# Substitutions in a nanobody against an acyl carrier protein

The target was the acyl carrier protein of Candidatus Binatus sp.: MPTTSIENIIREFLLQLPSARKVRNLKPGDSLFHRGLLDSQAVIHTVAFCEETFGIEIRDEEVVPENFESVRALSRLIKRAQAR

The starting nanobody, numbered sequentially rather than by an antibody scheme, was: EVQLVESGGGVVQPGGSLRLSCVASRITFSLAFMAWYRQTPGNQRDWLATISSGSSTVYADSVKGRFTVSRDNAKNTVYLQMNSLRPEDTALYYCRDAWSGYWGQGTLVTVSS

Co-folded model of the target and the binder:
Amino acid sequence: MPTTSIENIIREFLLQLPSARKVRNLKPGDSLFHRGLLDSQAVIHTVAFCEETFGIEIRDEEVVPENFESVRALSRLIKRAQAR
Amino acid sequence: EVQLVESGGGVVQPGGSLRLSCVASRITFSLAFMAWYRQTPGNQRDWLATISSGSSTVYADSVKGRFTVSRDNAKNTVYLQMNSLRPEDTALYYCRDAWSGYWGQGTLVTVSS
């Protein structure tokens, strides 16, 4: 199945989180909040990770649940930030 | 504390190739996400590429197709293979551990006739 490199990198990071101990087969559209992978503190760490990993700036107004709800959503945010 | 040491920089003609190395110590390298950046005088550091712990890669558009990042976990080393070099690739090149945020000291690449 083709997935983007950005999606793969995000998935690898998320699977290293303690909350992901038994998570397998994380699909790009899966809800990160319902799966328990992200809470509000984990979102802050995820922002820092993405900025460092992809060389981008995530604006304060972009730190909203809809941008972090899935690997696909976060990948789209990253692509938008790279295009600026 | 994390130590990152870049090497392999030098002077090369346009169209040439160089391979940069970055040796990391005092980190769990097999879990590290490693990135390459470069900096020209008076400018911010530009992100070039990242390689994940599982060897997934992503590249900036400016270097895609010319630069290749790879890693050797047995040697705690990340590489940047730079092909088809242009004068605008002249810069100080840095590796970075994305998780910890540490930088190396950099290695200079000069592309000139």

Every structure and binding outcome here was computed, not measured.

1. Ala35Leu was examined in CDR1, and predicted binding was greatly enhanced. Alanine had made no steady contact, whereas leucine reached the target's Glu52, probably filling unused space. The binder's Leu31 gained a backbone hydrogen bond to target Gln16, while binder Ala98 stopped resting against target Glu52. This mutant became the parent, the design on which further substitutions were made.

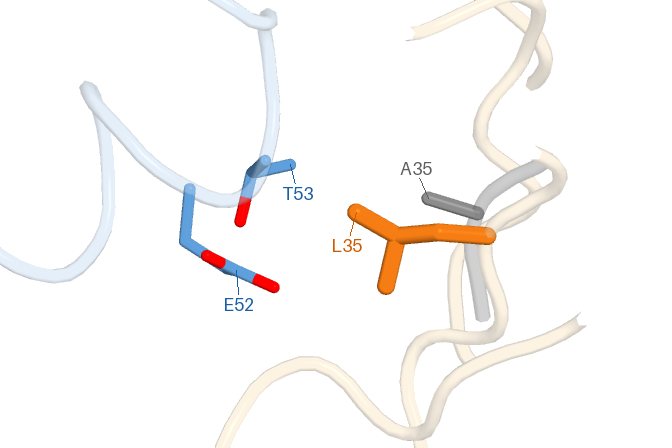
Ala35Leu beside target Glu52 and Thr53, with the old side chain gray, the new one orange and target residues blue. These views use one predicted model apiece and draw its polar contacts as dashes; only those that persist from model to model count as bonds in the text.

2. Ser52Tyr, in CDR2, gave a binder predicted to be far looser than the parent. Serine had lain against target Ile9 and hydrogen-bonded to target Glu12. The mutant could not be placed reliably, which suggested that this site lacked room for a ring.

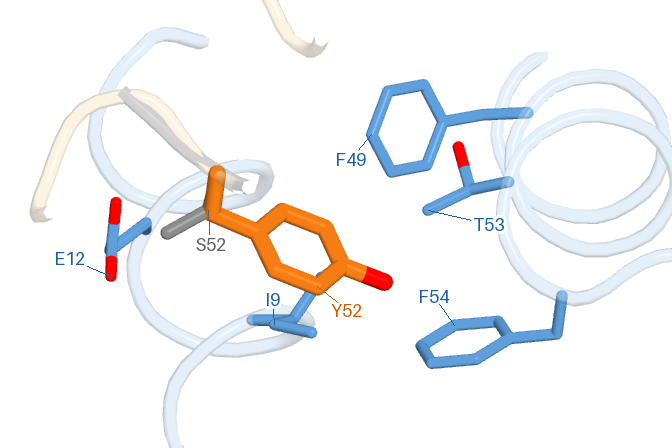
Ser52Tyr overlaid on the parent's pose, near target Ile9 and Glu12.

3. According to the model, Ser53Pro in CDR2 greatly enhanced binding. Serine had hydrogen-bonded to target Glu12 and Gln16, which proline only grazed. At target Glu52, binder Tyr37 gained a hydrogen bond and binder Arg96 lost its packing. These contacts did not readily explain the gain, but proline may have stiffened the loop in a useful shape. The substitution was kept.

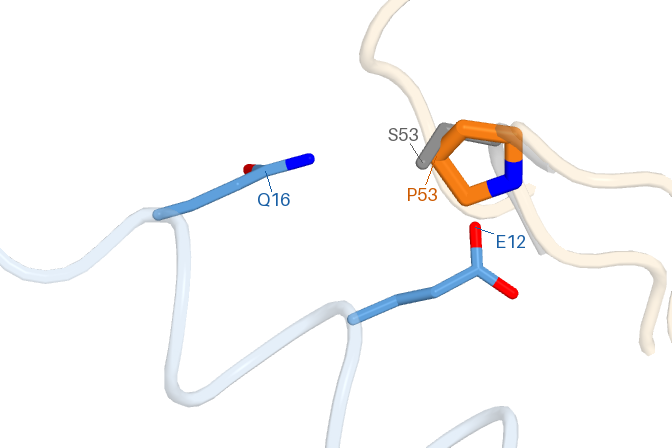
Ser53Pro beside target Glu12 and Gln16.

4. With Phe33Ser in CDR1, the binder was predicted to fall far short of the parent. The ring had nestled against target Ile9, Glu12, Phe13 and Phe49, a largely hydrophobic helical surface. Small, polar serine presumably could not cover it, and no dependable binding arrangement emerged.

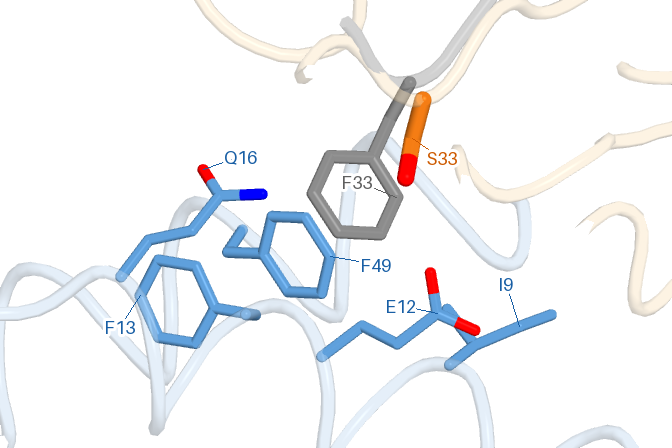
Phe33Ser among target Ile9, Glu12, Phe13 and Phe49.

5. The next mutant carried Phe33His, Gly54Asn and Thr57Ser, and its computed affinity dropped sharply. Besides the ring's contacts, the parent had made backbone hydrogen bonds from Gly54 to target Glu12 and from Thr57 to target Ser5. The mutant's placement was uncertain. The more polar histidine was a plausible cause, but it was not tested alone.

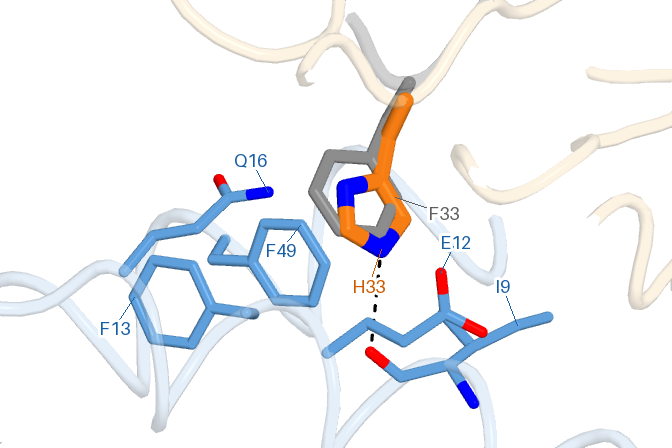
Phe33His among target Ile9, Phe13 and Phe49.

6. For Gly54Asn, Ser56Gly and Arg96Leu together, the predicted outcome was a large loss. Asparagine added packing and a hydrogen bond at target Glu12, but glycine nearly lost touch with target Ile9, and leucine in CDR3 replaced a salt bridge to target Glu52 with packing alone. Binder Tyr37, Thr57 and Trp99 also lost contacts. Removing the charge pair may have mattered, though its share was unknown.

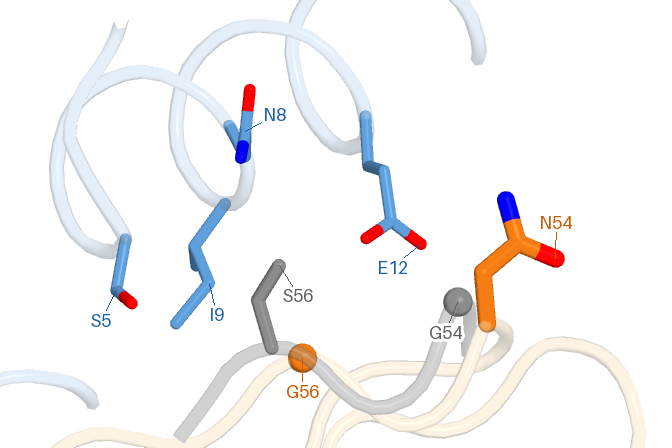
Ser56Gly and Gly54Asn near target Ser5, Asn8, Ile9 and Glu12.

7. Thr50Val, Gly54Tyr and Trp99Leu were examined together, and modelled binding improved. Valine gave up a hydrogen bond to the backbone of target Thr53 but packed against both that residue and target Phe54. Tyrosine kept the backbone bond to target Glu12 and added packing there. Leucine still covered target Phe13 and Phe49, though no longer His45. Elsewhere, binder Leu35 and Arg96 gained packing, Tyr37 lost a hydrogen bond, and Val58 shifted from target Ile9 to Ser5. Closer packing may have outweighed the lost bonds. All three substitutions were carried forward, with none individually credited.

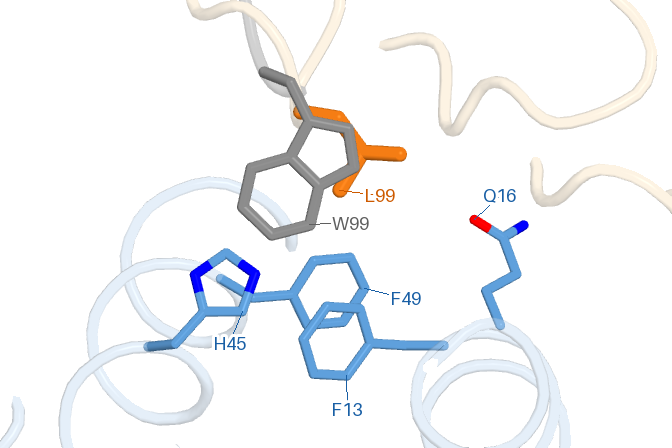
Trp99Leu near target Phe13, His45 and Phe49.

8. Pro53Arg yielded a binder expected to hold far more loosely than the new parent. Arginine made a backbone hydrogen bond to target Glu12, which proline had only brushed. The contacts did not explain the loss, although it fitted the idea that proline shaped the loop.

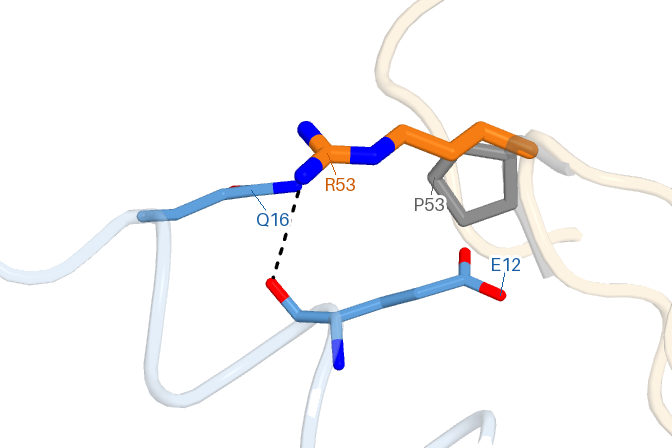
Pro53Arg beside target Glu12 and Gln16.

9. The model indicated that Leu31Glu, Phe33Arg and Leu99Phe greatly diminished binding. In the parent, Leu31 had bonded through its backbone to target Gln16, while Phe33 and Leu99 shared target Phe13 and Phe49. The mutant found no convincing fit, perhaps because charged arginine suited that hydrophobic patch poorly, though the other substitutions could have contributed.

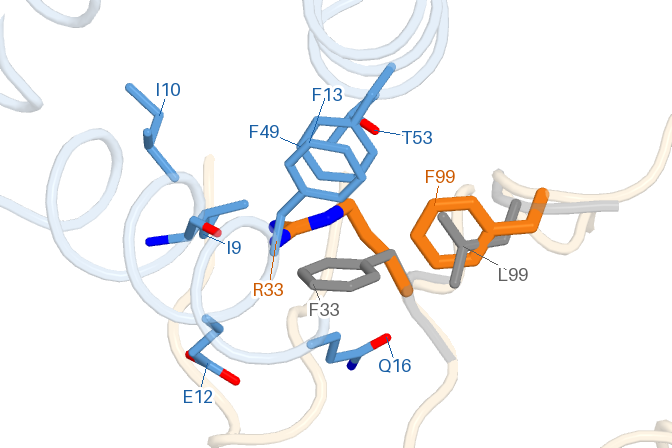
Leu99Phe and Phe33Arg overlaid on the parent's pose, near target Ile9, Phe13 and Phe49.

10. With Phe33Leu in place, predicted binding trailed the parent's by a wide margin. Leucine retained target Phe49 but lost Ile9, Glu12 and Phe13, and binder Leu31, Leu35 and Tyr37 lost contacts too. Hydrophobicity alone seemed insufficient without the ring's broad, flat shape.

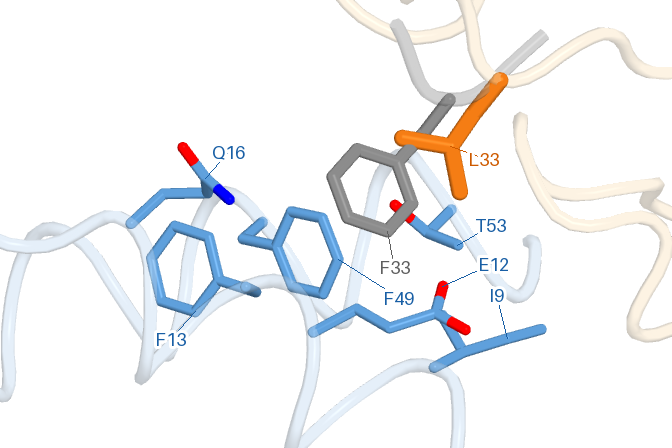
Phe33Leu among target Ile9, Glu12, Phe13 and Phe49.

11. Ala32Leu, Ser52Arg and Leu99Trp were combined, and computed affinity decreased steeply. In the parent, Ala32 had no steady contact, Ser52 met target Ile9 and Glu12, and Leu99 met target Phe13 and Phe49. The new contacts could not be assigned. Since earlier parents had accommodated Trp99, added bulk at binder position 52 or 32 seemed the likelier cause.

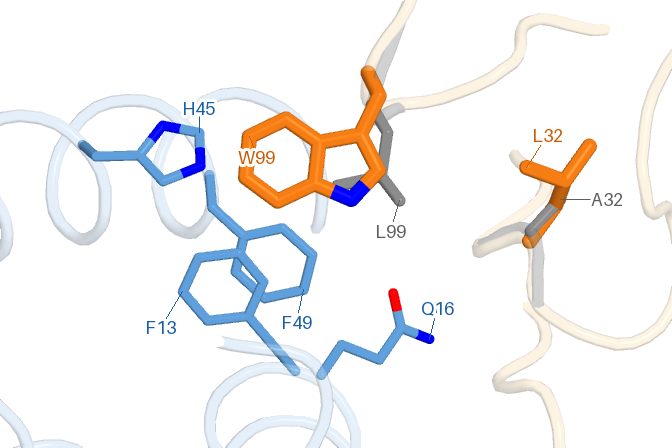
Leu99Trp and Ala32Leu overlaid on the parent's pose, near target Phe13, Gln16, His45 and Phe49.

12. Against the parent, the predicted result of Ser52Arg, Tyr54Asp and Ala98Trp was a heavy loss. No trustworthy complex emerged, leaving several possible explanations. Arginine may have crowded serine's site, aspartate may have repelled target Glu12 where tyrosine had packed, and tryptophan may not have fitted where alanine had skimmed target Glu52 and Thr53.

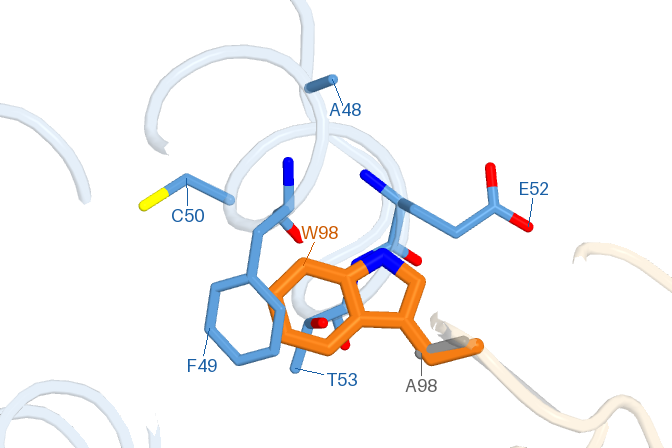
Ala98Trp overlaid on the parent's pose, near target Phe49, Glu52 and Thr53.

13. Ala98Met was examined alone in CDR3, and modelled binding was greatly diminished. Unlike the lightly touching alanine, methionine pressed against target Phe49 and Glu52. However, binder Leu35 and Arg96 lost their packing against target Glu52, as did binder Val50 against target Phe54. The longer side chain apparently gained contacts at its neighbors' expense.

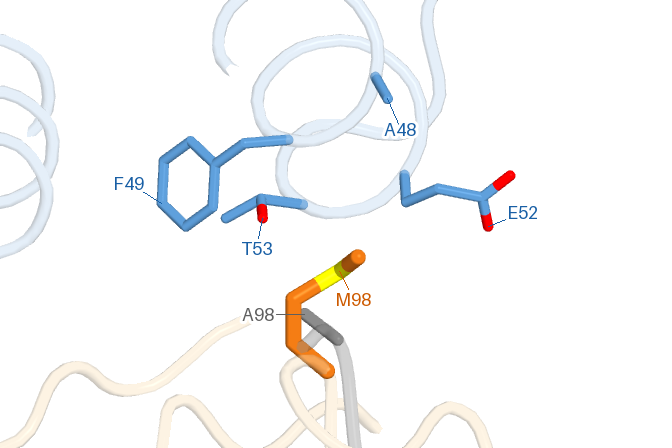
Ala98Met near target Ala48, Phe49, Glu52 and Thr53.

14. Pro53Met produced a binder predicted to be looser than the parent. Methionine lay against target Glu12 and Gln16 and made a backbone hydrogen bond to the former, while binder Leu31 lost its bond to the latter. The penalty was smaller than with arginine, but proline's rigidity again seemed more useful than extra contact.

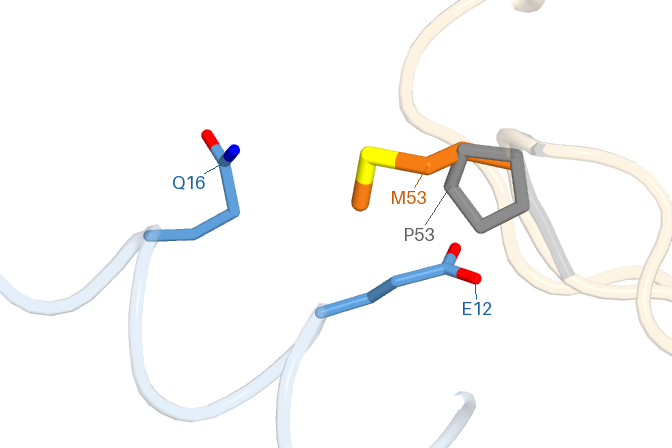
Pro53Met beside target Glu12 and Gln16.

15. By the model's account, Leu31Val, Val50Thr and Ser52Tyr severely weakened binding. The mutant's position was unresolved, so the fate of the parent's contacts with target Gln16, Thr53, Phe54, Ile9 and Glu12 was unknown. Ser52Tyr was the leading suspect, having behaved similarly on its own.

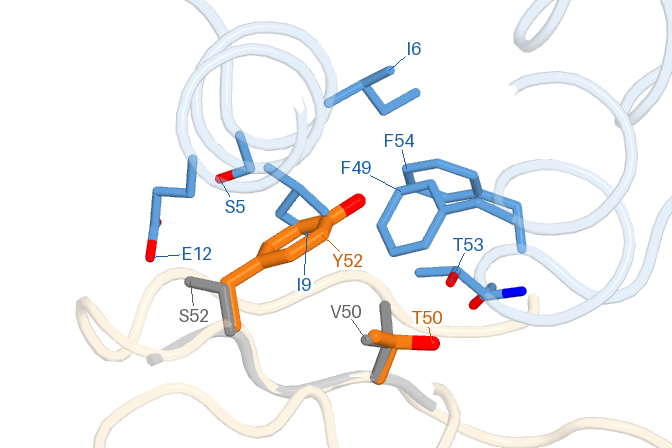
Ser52Tyr and Val50Thr overlaid on the parent's pose, near target Ile9, Glu12, Thr53 and Phe54.

16. With Phe33Met, the binder was expected to underperform the parent substantially. Methionine reached target Ile9 and Phe49 but missed Glu12 and Phe13, and binder Leu31, Leu35 and Tyr37 again lost contacts. A flexible hydrophobic chain apparently could not replace the ring.

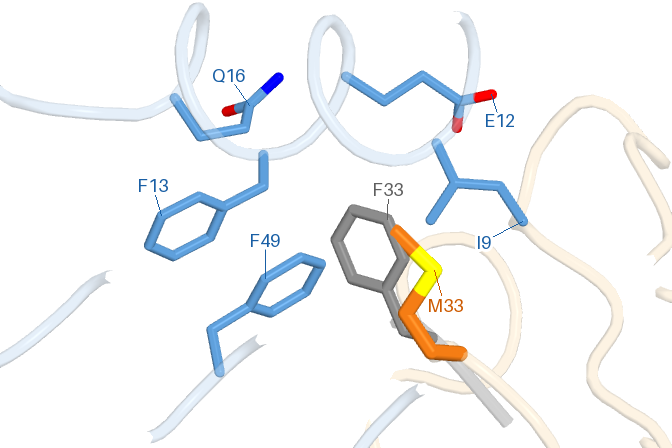
Phe33Met among target Ile9, Glu12, Phe13 and Phe49.

The best design was mutant 7, carrying Ala35Leu, Thr50Val, Ser53Pro, Gly54Tyr and Trp99Leu. Its interface was confidently modelled, and its predicted binding far exceeded that of the starting nanobody.

Its sequence was: EVQLVESGGGVVQPGGSLRLSCVASRITFSLAFMLWYRQTPGNQRDWLAVISPYSSTVYADSVKGRFTVSRDNAKNTVYLQMNSLRPEDTALYYCRDALSGYWGQGTLVTVSS

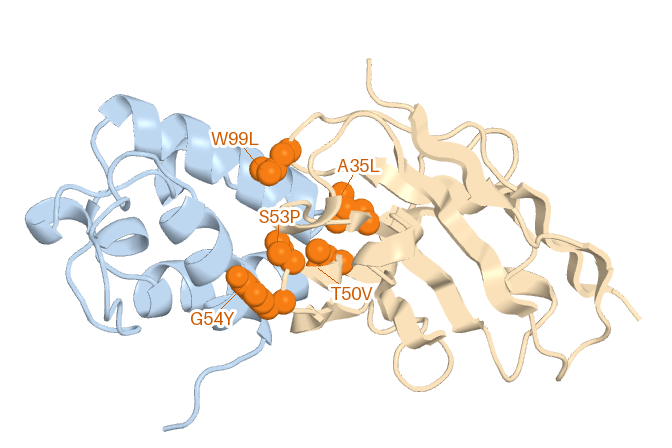
The final complex, with the target pale blue, the binder pale orange and side chains that differ from the start as orange spheres.

Against this target, the predictions favored phenylalanine at binder position 33, spanning target Ile9, Glu12, Phe13 and Phe49, and a small hydrogen-bonding serine at binder position 52. The individually supported gains came from the binder's Leu35, which reached target Glu52, and Pro53, which probably steadied CDR2. The binder's hydrophobic Val50 and Leu99 and aromatic Tyr54 were favored as a group. The best design also retained a salt bridge from its Arg96 to target Glu52, and hydrogen bonds from its framework Tyr37 and Trp47 to the target backbone.

The predictions disfavored every replacement tried for binder Phe33 or Pro53, bulky side chains at binder positions 52 and 98, and, less certainly, removal of the charge at 96. Extra contacts at one residue were a poor guide to predicted affinity, especially when its neighbors lost theirs.